Tuning an antibody against a bacterial OmpR/PhoB-type domain

The target is a bacterial protein with an OmpR/PhoB-type domain, a fold known for binding DNA. The binder is an antibody Fv.

Target sequence: MGFVGADATLPLELTGPHRGLRIDQAARRVFIGGHELIPPLSVAQYRLLELLLDHEGEVVSRDAIVEAVWPEEAAMGVSEQAIDALVRRLRERISAVDPDHRYIVTVRGHGFRLENR

Starting antibody: VH: QVQLVQSGAEVKETGESLNISCKVSGNSSTSGGISWVRQMPGNGLEWMGRIYLRNGITNYRPSFQGHVTISADKSTSTAYLQWRSLKASDTAMYYCARLPRGIVIRSGNNSGSDIWGQGTMVTVSS VL: EIVMTQSPLTLPVTPGAPASISCRSSQSLQGRFTKSSLDWYLQKPGQSPQLLIYLVSNRASGVPDRFSGSGSGTDFTLKISRVEAEDVGVYYCMQSGRRPDFGQGTRLEIK

Computed backbone of the complex, before any changes:
């Protein structure tokens, strides 16, 4: 008896070109350790992740997050708490798949940095 | 020191494809993104988009998305700007640049440096 | 997209005289959580652009102290205390956000 199809319990790829977080920007698909993230991120979570990857290894300010994630007309009303809650929700989605690596690092007083595998 | 070396001038006709390049040479330990900047004849600078060589992530000015493709080859540290079908309005000088880190780096250690390629003149005749 | 508006567009200056270039943004560059990200560039004739001023008022390495920047919010100024022949070129302000926007440029000329 053979198995055909995807198996979400397969080990994460921890080395090579498919390790860590990556996205397919054209398809808006997200992969962790070579496995596609299902269900998809919310629009806000995806935009945040895309911003962090666009500046991988660099500190991204809360101002940059507001600009990237919220429409211009809503930006003035976005609280610091809403920004931090969005980051927390994205962290939770990622850690549910790969709990052994801290991808999104808080840089106190400055913002957030993606440290990819 | 890091340098950005661009491919040579191009003279093309409308409808032709084109790929111009920007090679990062020297000590490439810095990880900033590579931007493409257009300067149409007699006009100012326009930021077109950026690619981060390490992960291939792109960010386009919306007016350029779909008109050009920005890509990279990580193994050669080279960024590319590509057209599938050139228009006469694509006639311009094209720069690649590593711009100062802006709002994403607010630690007080913001780099006060920039690196620009020498430019690639693209002339498209109809 | 932030519209960056420079004035004047052409600035003829007598050698040795001061010069001032204005840059106005369509929305505040003062972050709610960070400082303004406004840079100034010079493109000398036949050359690539080069950074003069970053984060409103910091001179890039090698830039003479006759260049200074100031401003906040939506209004920014580049000043040259005493214009020299080598200062000829086109000056651009740029907001250095996620998607940078340049001003349209100010051509400085010696008259």
């Amino acid at each position: 008896m053979g198995f055909v199809g995807a198996d979400a319990t397969l080990p994460l790829e921890l080395t090579g070109p498919h390790r860590g977080l990556r996205i397919d920007q054209a398809a808006r698909r997200v992969f962790i350790g070579g496995h596609e993230l299902i269900p998809p991120l919310s629009v806000a979570q995806y935009r945040l992740l895309e911003l962090l990857l666009d500046h991988e290894g660099e500190v991204v300010s809360r101002d940059a997050i507001v600009e990237a994630v919220w429409p211009e007309e809503a930006a003035m009303g976005v609280s610091e708490q809403a920004i931090d809650a969005l980051v927390r929700r994205l962290r939770e989605r990622i850690s549910a798949v790969d709990p052994d690596h801290r991808y999104i690092v808080t840089v106190r007083g400055h913002g957030f940095r993606l440290e990819n595998r | 020191q890091v340098q950005l070396v661009q491919s040579g001038a191009e003279v093309k006709e409308t409808g032709e494809s084109l790929n111009i390049s920007c090679k990062v040479s020297g000590n490439s330990s810095t990880s900033g993104g590579i931007s493409w900047v257009r300067q149409m004849p007699g006009n100012g600078l326009e930021w077109m988009g950026r690619i981060y060589l390490r992960n291939g992530i792109t960010n386009y000015r919306p007016s350029f998305q779909g008109h050009v493709t920005i890509s990279a080859d990580k193994s050669t540290s080279t960024a590319y700007l590509q057209w599938r079908s050139l228009k006469a309005s694509d006639t311009a000088m094209y720069y690649c640049a590593r711009l100062p880190r802006g709002i994403v780096i607010r630690s007080g250690n913001n780099s006060g440096s920039d690196i620009w390629g020498q430019g690639t003149m693209v002339t498209v005749s109809s | 997209e932030i519209v960056m508006t420079q004035s004047p567009l052409t600035l003829p200056v007598t050698p040795g005289a001061p010069a001032s270039i204005s840059c106005r943004s369509s929305q505040s560059l003062q972050g709610r959580f960070t400082k303004s990200s406004l840079d100034w560039y010079l493109q000398k004739p036949g050359q690539s652009p080069q950074l003069l001023i970053y984060l409103v008022s910091n001179r890039a390495s090698g830039v003479p102290d006759r260049f200074s920047g100031s401003g906040s919010g939506t209004d920014f100024t580049l000043k040259i205390s005493r214009v020299e022949a080598e200062d000829v070129g086109v000056y651009y302000c740029m907001q250095s956000g996620r998607r940078p926007d340049f001003g349209q440029g100010t051509r400085l000329e010696i008259k």

The site is an acidic stretch of helices and loops. Initially, the heavy chain's CDR-H2 loop sits by target Asp54, its CDR-H3 by target Glu58, and the light chain's CDR-L1 by target Asp63. Numbering is sequential along each chain. All structures and binding effects here are model predictions, not experimental findings. Each round mutates the parent sequence, the best design so far.

1. Heavy-chain Arg54 grazes target Glu56, while heavy-chain Ile57 rests against target Ile23, Gln25, Leu53 and Asp54. Is the Arg54Asn, Ile57His variant a stronger predicted binder? Result: Yes, stronger, and it becomes the parent sequence. The asparagine hydrogen-bonds to the target's Leu53 backbone, and the histidine to its Asp54. Either new bond could explain the gain.

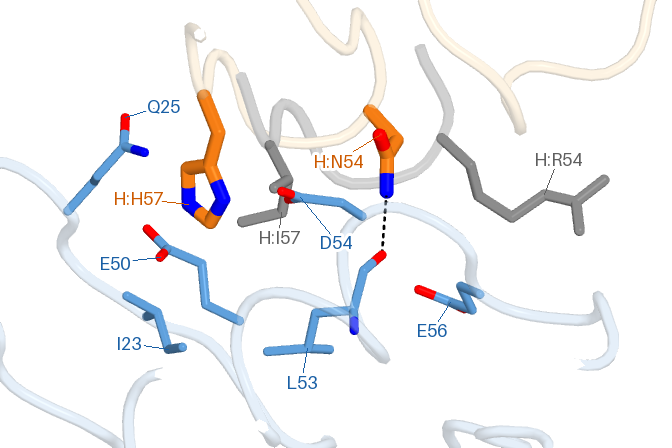
Heavy-chain Arg54Asn and Ile57His near target Leu53, Asp54 and Glu56, with old side chains gray, new ones orange and target residues blue. Here and below, any dashes link polar atoms that lie close in one sampled model; only those that persist from model to model count as bonds in the text.

2. Heavy-chain Asn55 hydrogen-bonds to target Asp54, and heavy-chain Ile103 contacts target Ser61 and Ala64. Would Asn55Thr with Ile103Ser help or hurt the predicted interaction? Result: Help, so both mutations carry forward. The pose shifts, and the serine finds no stable contact. Threonine keeps the hydrogen bond and also nestles against target Ile23 and Leu53, a plausible but unisolated source of the gain.

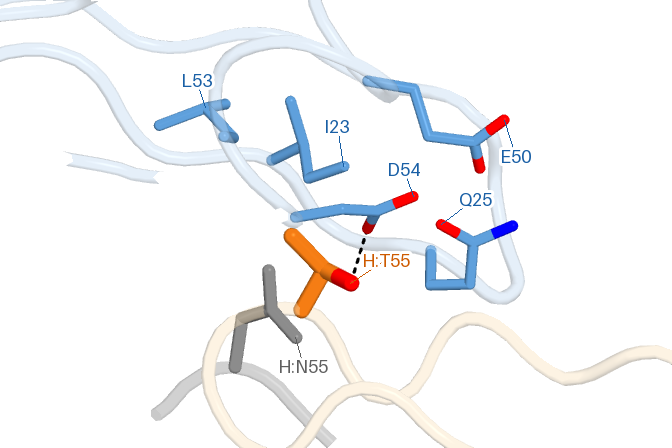
Heavy-chain Asn55Thr beside target Ile23, Leu53 and Asp54.

3. Consider heavy-chain Asn54Ile, replacing a residue that hydrogen-bonds to target Glu56 and the Leu53 backbone. Does it raise, lower or preserve predicted binding? Result: Lowers it, so the parent sequence stays. Isoleucine only brushes the target. Its hydrocarbon side chain cannot make either bond, which likely explains the drop.

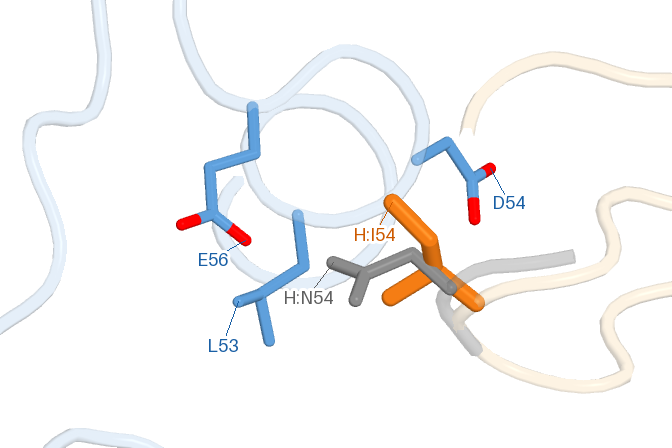
Heavy-chain Asn54Ile near target Leu53, Asp54 and Glu56.

4. Heavy-chain Gly56 lies just within reach of target Gln25, as does light-chain Gly97 of target Glu67. Does heavy-chain Gly56Asn with light-chain Gly97Thr improve predicted affinity? Result: No, affinity is steady, and neither is kept. Both new side chains remain at the fringe, apparently with little to grip.

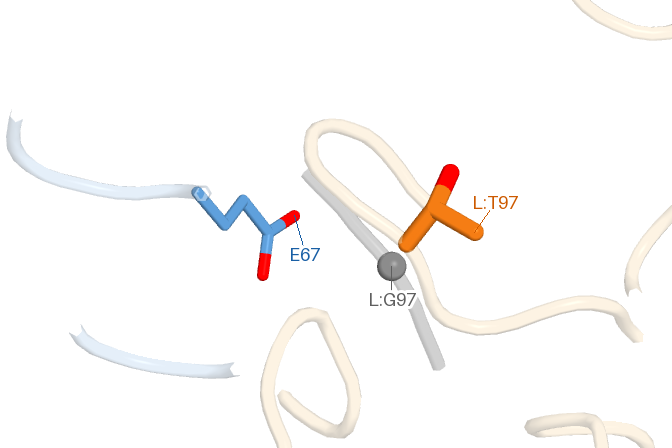
Light-chain Gly97Thr near target Glu67.

5. Heavy-chain Ser103, in CDR-H3, has no lasting hold on the target. Is the Ser103Tyr variant a stronger predicted binder? Result: Yes, stronger, and it becomes the parent sequence. Tyrosine lies against target Asp63 and Ala64 while its backbone hydrogen-bonds to target Ser61. The pose shifts, and heavy-chain Arg101 gains a salt bridge to target Glu67. The broad ring probably helps seat the loop.

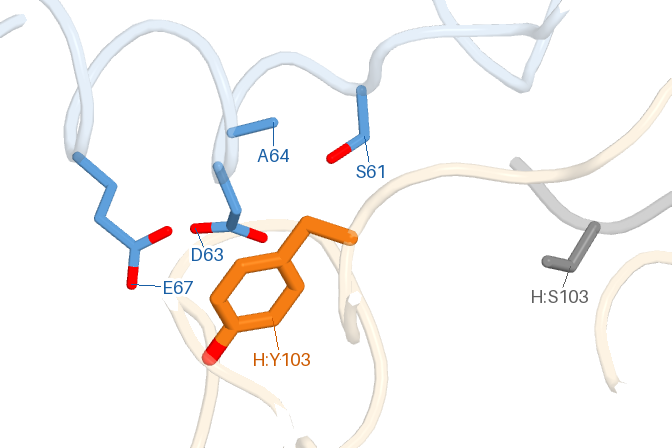
Heavy-chain Ser103Tyr by target Ser61, Asp63 and Ala64, with the old binder overlaid on the new pose.

6. Light-chain Arg32 hydrogen-bonds to the backbones of target Ala75 and Val78, and through its own backbone to target Asp63. Light-chain Gly97 skims target Glu67. Would Arg32Trp with Gly97Arg help or hurt predicted binding? Result: Neither, really, so the parent sequence stays. Tryptophan keeps the Asp63 bond and covers target Val66, Glu67 and Ala75, while the new arginine leans on Glu67. Added packing may offset the lost hydrogen bonds.

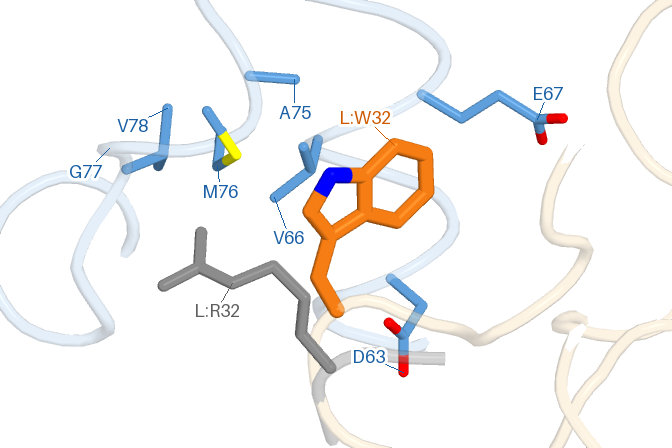
Light-chain Arg32Trp among target Asp63, Val66, Glu67 and Ala75.

7. Heavy-chain Arg106 forms a salt bridge with target Glu58, and light-chain Phe33 sits against target Arg62, Asp63, Glu80 and Ile83. Do Arg106Met and Phe33Tyr together raise, lower or preserve predicted binding? Result: They preserve it, and neither is kept. Tyrosine reproduces the phenylalanine's contacts. Methionine loses touch with the target, but heavy-chain Arg101 switches from target Glu67 to Glu58, perhaps compensating.

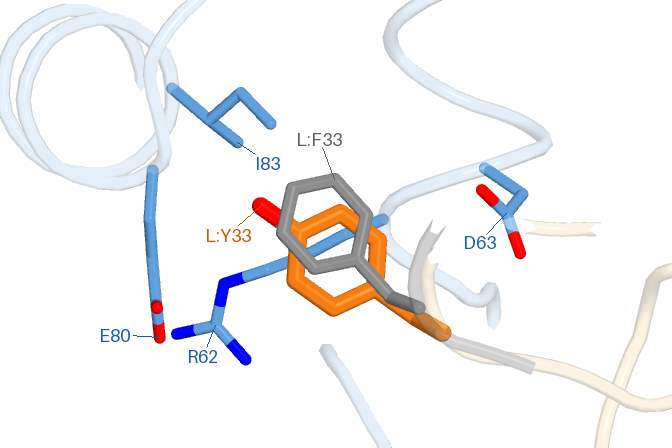
Light-chain Phe33Tyr against target Arg62, Asp63, Glu80 and Ile83.

8. Heavy-chain Ser31 touches target Glu56 and hydrogen-bonds to its backbone, while heavy-chain Arg101 pairs with target Glu67. Does Ser31Gly with Arg101Trp improve predicted affinity? Result: No, affinity holds steady, and the parent sequence stands. Glycine makes only glancing contact, but tryptophan settles against target Leu51, Ala64 and Glu67. Buried surface seems to make up for the missing polar contacts.

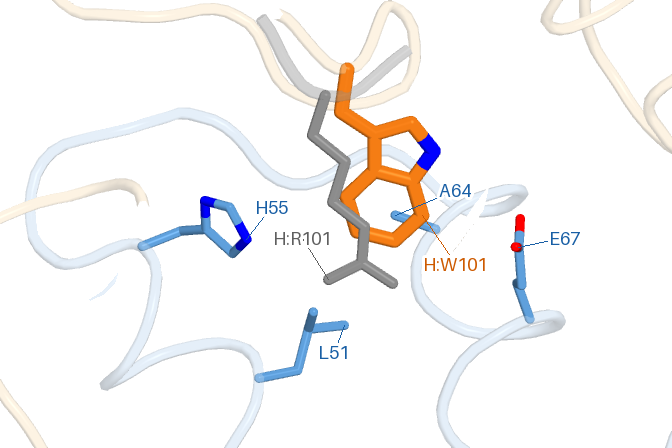
Heavy-chain Arg101Trp beside target Leu51, Ala64 and Glu67.

9. Heavy-chain Thr55 touches target Ile23 and Leu53 and hydrogen-bonds to Asp54. Heavy-chain Tyr103 engages target Ser61, Asp63 and Ala64. Is the Thr55Met, Tyr103Ala variant a stronger predicted binder? Result: No, it is far weaker and is dropped. Methionine still packs in the shifted pose, but alanine retains none of tyrosine's contacts. Round 5 makes the missing ring a likely cause, though methionine may contribute.

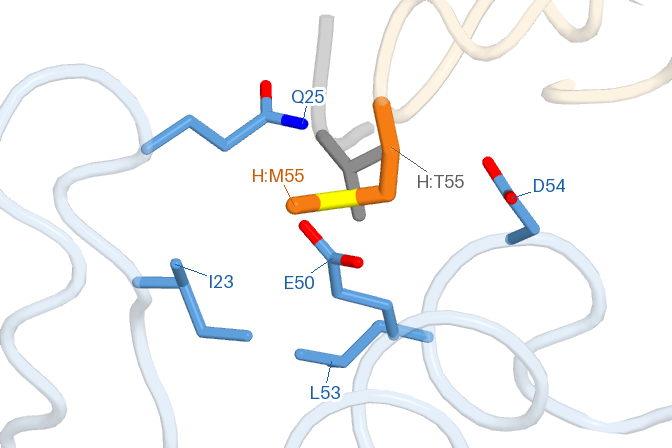
Heavy-chain Thr55Met near target Ile23, Gln25, Leu53 and Asp54.

10. Heavy-chain Asn54 hydrogen-bonds to target Leu53 and Glu56, and heavy-chain His57 to target Asp54. Would Asn54Arg with His57Ile, restoring the starting residues, help or hurt predicted binding? Result: Hurt, badly, so the parent sequence stays. Arginine forms a salt bridge with target Glu56 and isoleucine packs against target Ile23, Glu50 and Asp54, but the bonds to Leu53 and Asp54 vanish. Well-placed hydrogen bonds appear to outweigh charge pairing here.

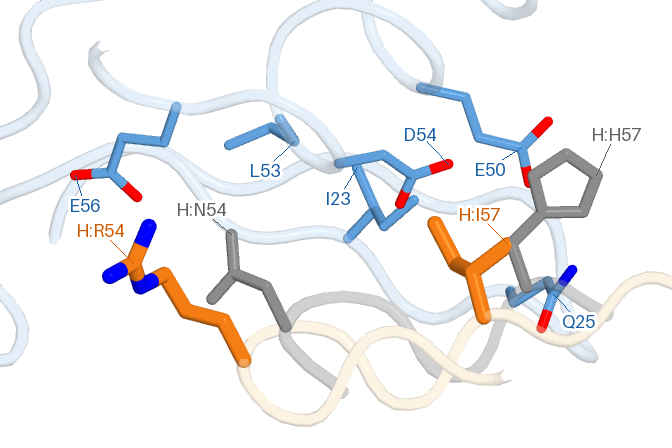
Heavy-chain Asn54Arg and His57Ile near target Leu53, Asp54 and Glu56.

11. Heavy-chain Tyr52 rests on target Asp54 and His55, hydrogen-bonding to the latter. Heavy-chain Val104 touches target His55 and Glu58. Do Tyr52Gly and Val104Leu raise, lower or preserve predicted binding? Result: They lower it sharply and are discarded. Leucine reaches target His55, Val60 and Ala64, but glycine hardly touches anything, and heavy-chain Asn54 and His57 each lose a hydrogen bond. The ring may brace CDR-H2, although leucine could share the blame.

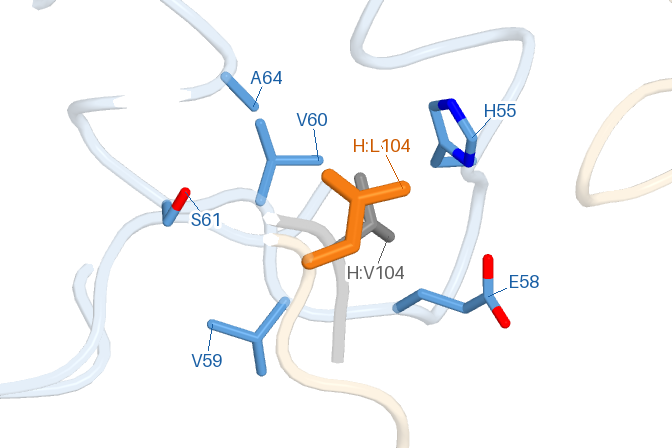
Heavy-chain Val104Leu by target His55, Val60 and Ala64.

12. Heavy-chain Thr55 sits against target Ile23, Leu53 and Asp54, and light-chain Thr34 hydrogen-bonds to target Asp63. Does Thr55Tyr with Thr34Asn improve predicted affinity? Result: No, affinity drops steeply, and neither is kept. Asparagine preserves the Asp63 bonds. Tyrosine leaves target Ile23 and Asp54 for Arg22, Glu56 and Asn116, and heavy-chain Asn54 loses its bond to target Leu53. The ring may be too bulky for threonine's niche.

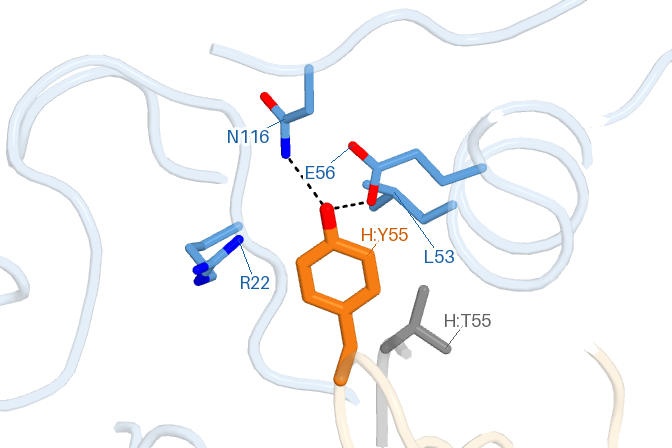
Heavy-chain Thr55Tyr near target Arg22, Leu53, Glu56 and Asn116, with the old binder overlaid on the new pose.

13. Heavy-chain Val104 sits against target His55 and Glu58. Is the Val104Ser variant a stronger predicted binder? Result: No, it is much weaker, so valine stays. Serine merely grazes target Val59, while heavy-chain Tyr52 loses its bond to target His55 and heavy-chain Arg101 its salt bridge. Valine's nonpolar bulk probably supports the surrounding contacts.

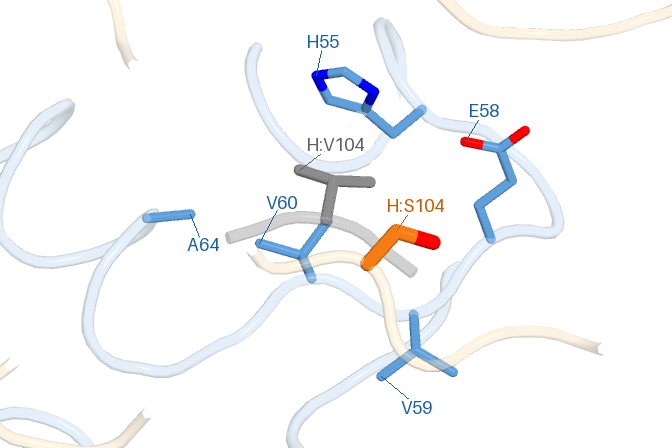
Heavy-chain Val104Ser near target His55, Glu58 and Val59.

14. Heavy-chain Tyr52 contacts target Asp54 and His55, and light-chain Arg32 bonds to target Asp63, Ala75 and Val78. Would Tyr52Asn with Arg32Lys help or hurt predicted binding? Result: Hurt, considerably, and both are dropped. Lysine keeps a similar role, bonding to target Asp63, Met76 and Val78. Asparagine scarcely reaches the target and nearby heavy-chain contacts rearrange, making the lost tyrosine the likelier cause.

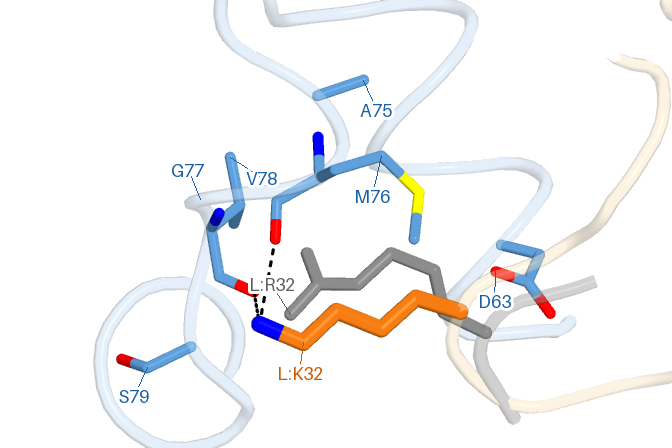
Light-chain Arg32Lys by target Asp63, Met76 and Val78.

15. Consider light-chain Arg32Ile with light-chain Gly97Asp, where the arginine bonds to target Asp63, Ala75 and Val78 and the glycine borders target Glu67. Does the pair raise, lower or preserve predicted binding? Result: Lowers it greatly, so the parent sequence stays. The pose shifts. Isoleucine keeps only the backbone bond to Asp63, without tryptophan's added packing, and aspartate puts a negative charge against Glu67. Both lost bonds and repulsion plausibly contribute.

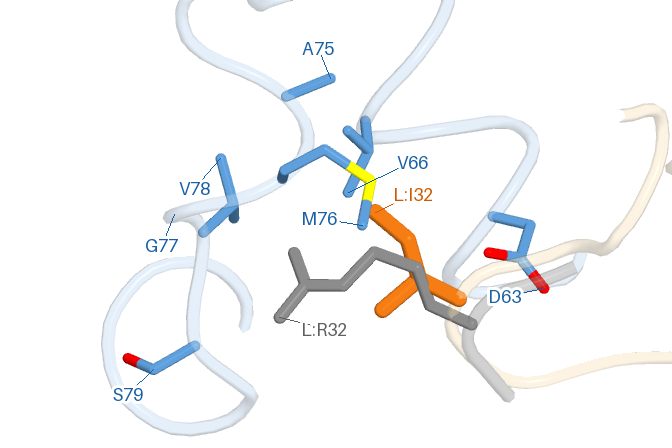
Light-chain Arg32Ile near target Asp63, Ala75 and Val78.

16. Heavy-chain Tyr52 lies on target Asp54 and His55, while heavy-chain Ser107 just brushes target Gly57. Does Tyr52Met with Ser107Asp improve predicted affinity? Result: No, affinity falls a long way, and neither is kept. Methionine touches Asp54 but loses His55, and aspartate finds no stable partner. Nonpolar bulk seems a poor substitute for tyrosine, though extra negative charge near an acidic surface may also hurt.

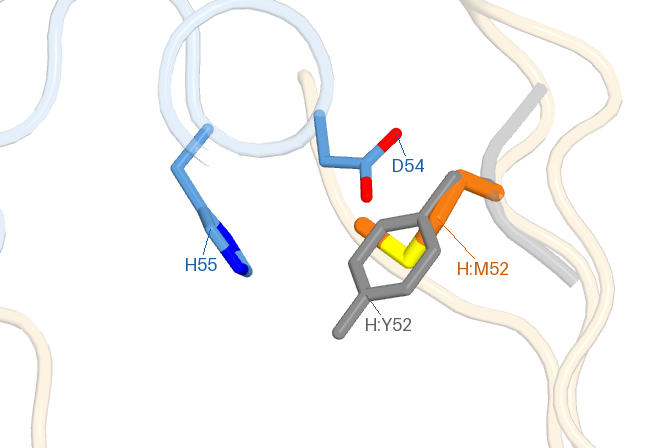
Heavy-chain Tyr52Met beside target Asp54 and His55.

The best design comes from round 5 and carries heavy-chain Arg54Asn, Asn55Thr, Ile57His and Ile103Tyr. It is predicted to bind far better than the start, with a confidently modelled interface.

Final antibody: VH: QVQLVQSGAEVKETGESLNISCKVSGNSSTSGGISWVRQMPGNGLEWMGRIYLNTGHTNYRPSFQGHVTISADKSTSTAYLQWRSLKASDTAMYYCARLPRGYVIRSGNNSGSDIWGQGTMVTVSS VL: EIVMTQSPLTLPVTPGAPASISCRSSQSLQGRFTKSSLDWYLQKPGQSPQLLIYLVSNRASGVPDRFSGSGSGTDFTLKISRVEAEDVGVYYCMQSGRRPDFGQGTRLEIK

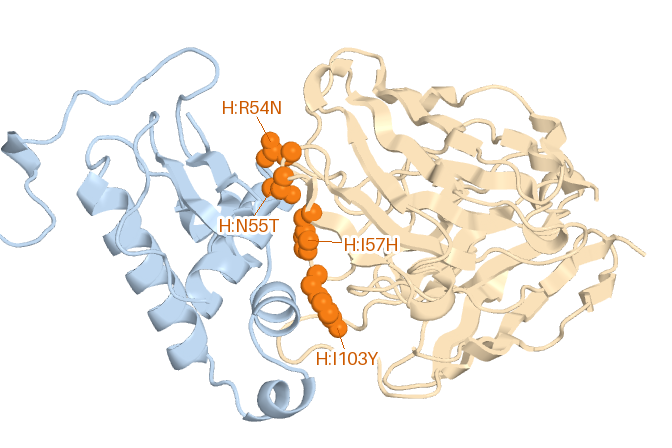
The final complex, with the target pale blue, the binder pale orange and side chains that differ from the start as orange spheres.

So what does this target want? Along its stretch from Leu53 to Glu56, the predictions favor compact hydrogen-bonding side chains: heavy-chain Asn54, Thr55 and His57. They also favor heavy-chain Tyr52 against target His55, although every replacement of it came with a second mutation. In CDR-H3, the clearest preferences are tyrosine at heavy-chain 103, over target Asp63 and Ala64, and nonpolar valine at heavy-chain 104.

Light-chain residues 32 to 34 hold target Asp63, largely through their backbones. Either aromatic tested appears to suit light-chain 33, and tryptophan can stand in for arginine at light-chain 32 or heavy-chain 101 in the pairs tried. The predictions argue against isoleucine at heavy-chain 54, serine at heavy-chain 104 and shrinking either heavy-chain tyrosine. More tentatively, they disfavor bulk at heavy-chain 55 and new negative charges facing this acidic site.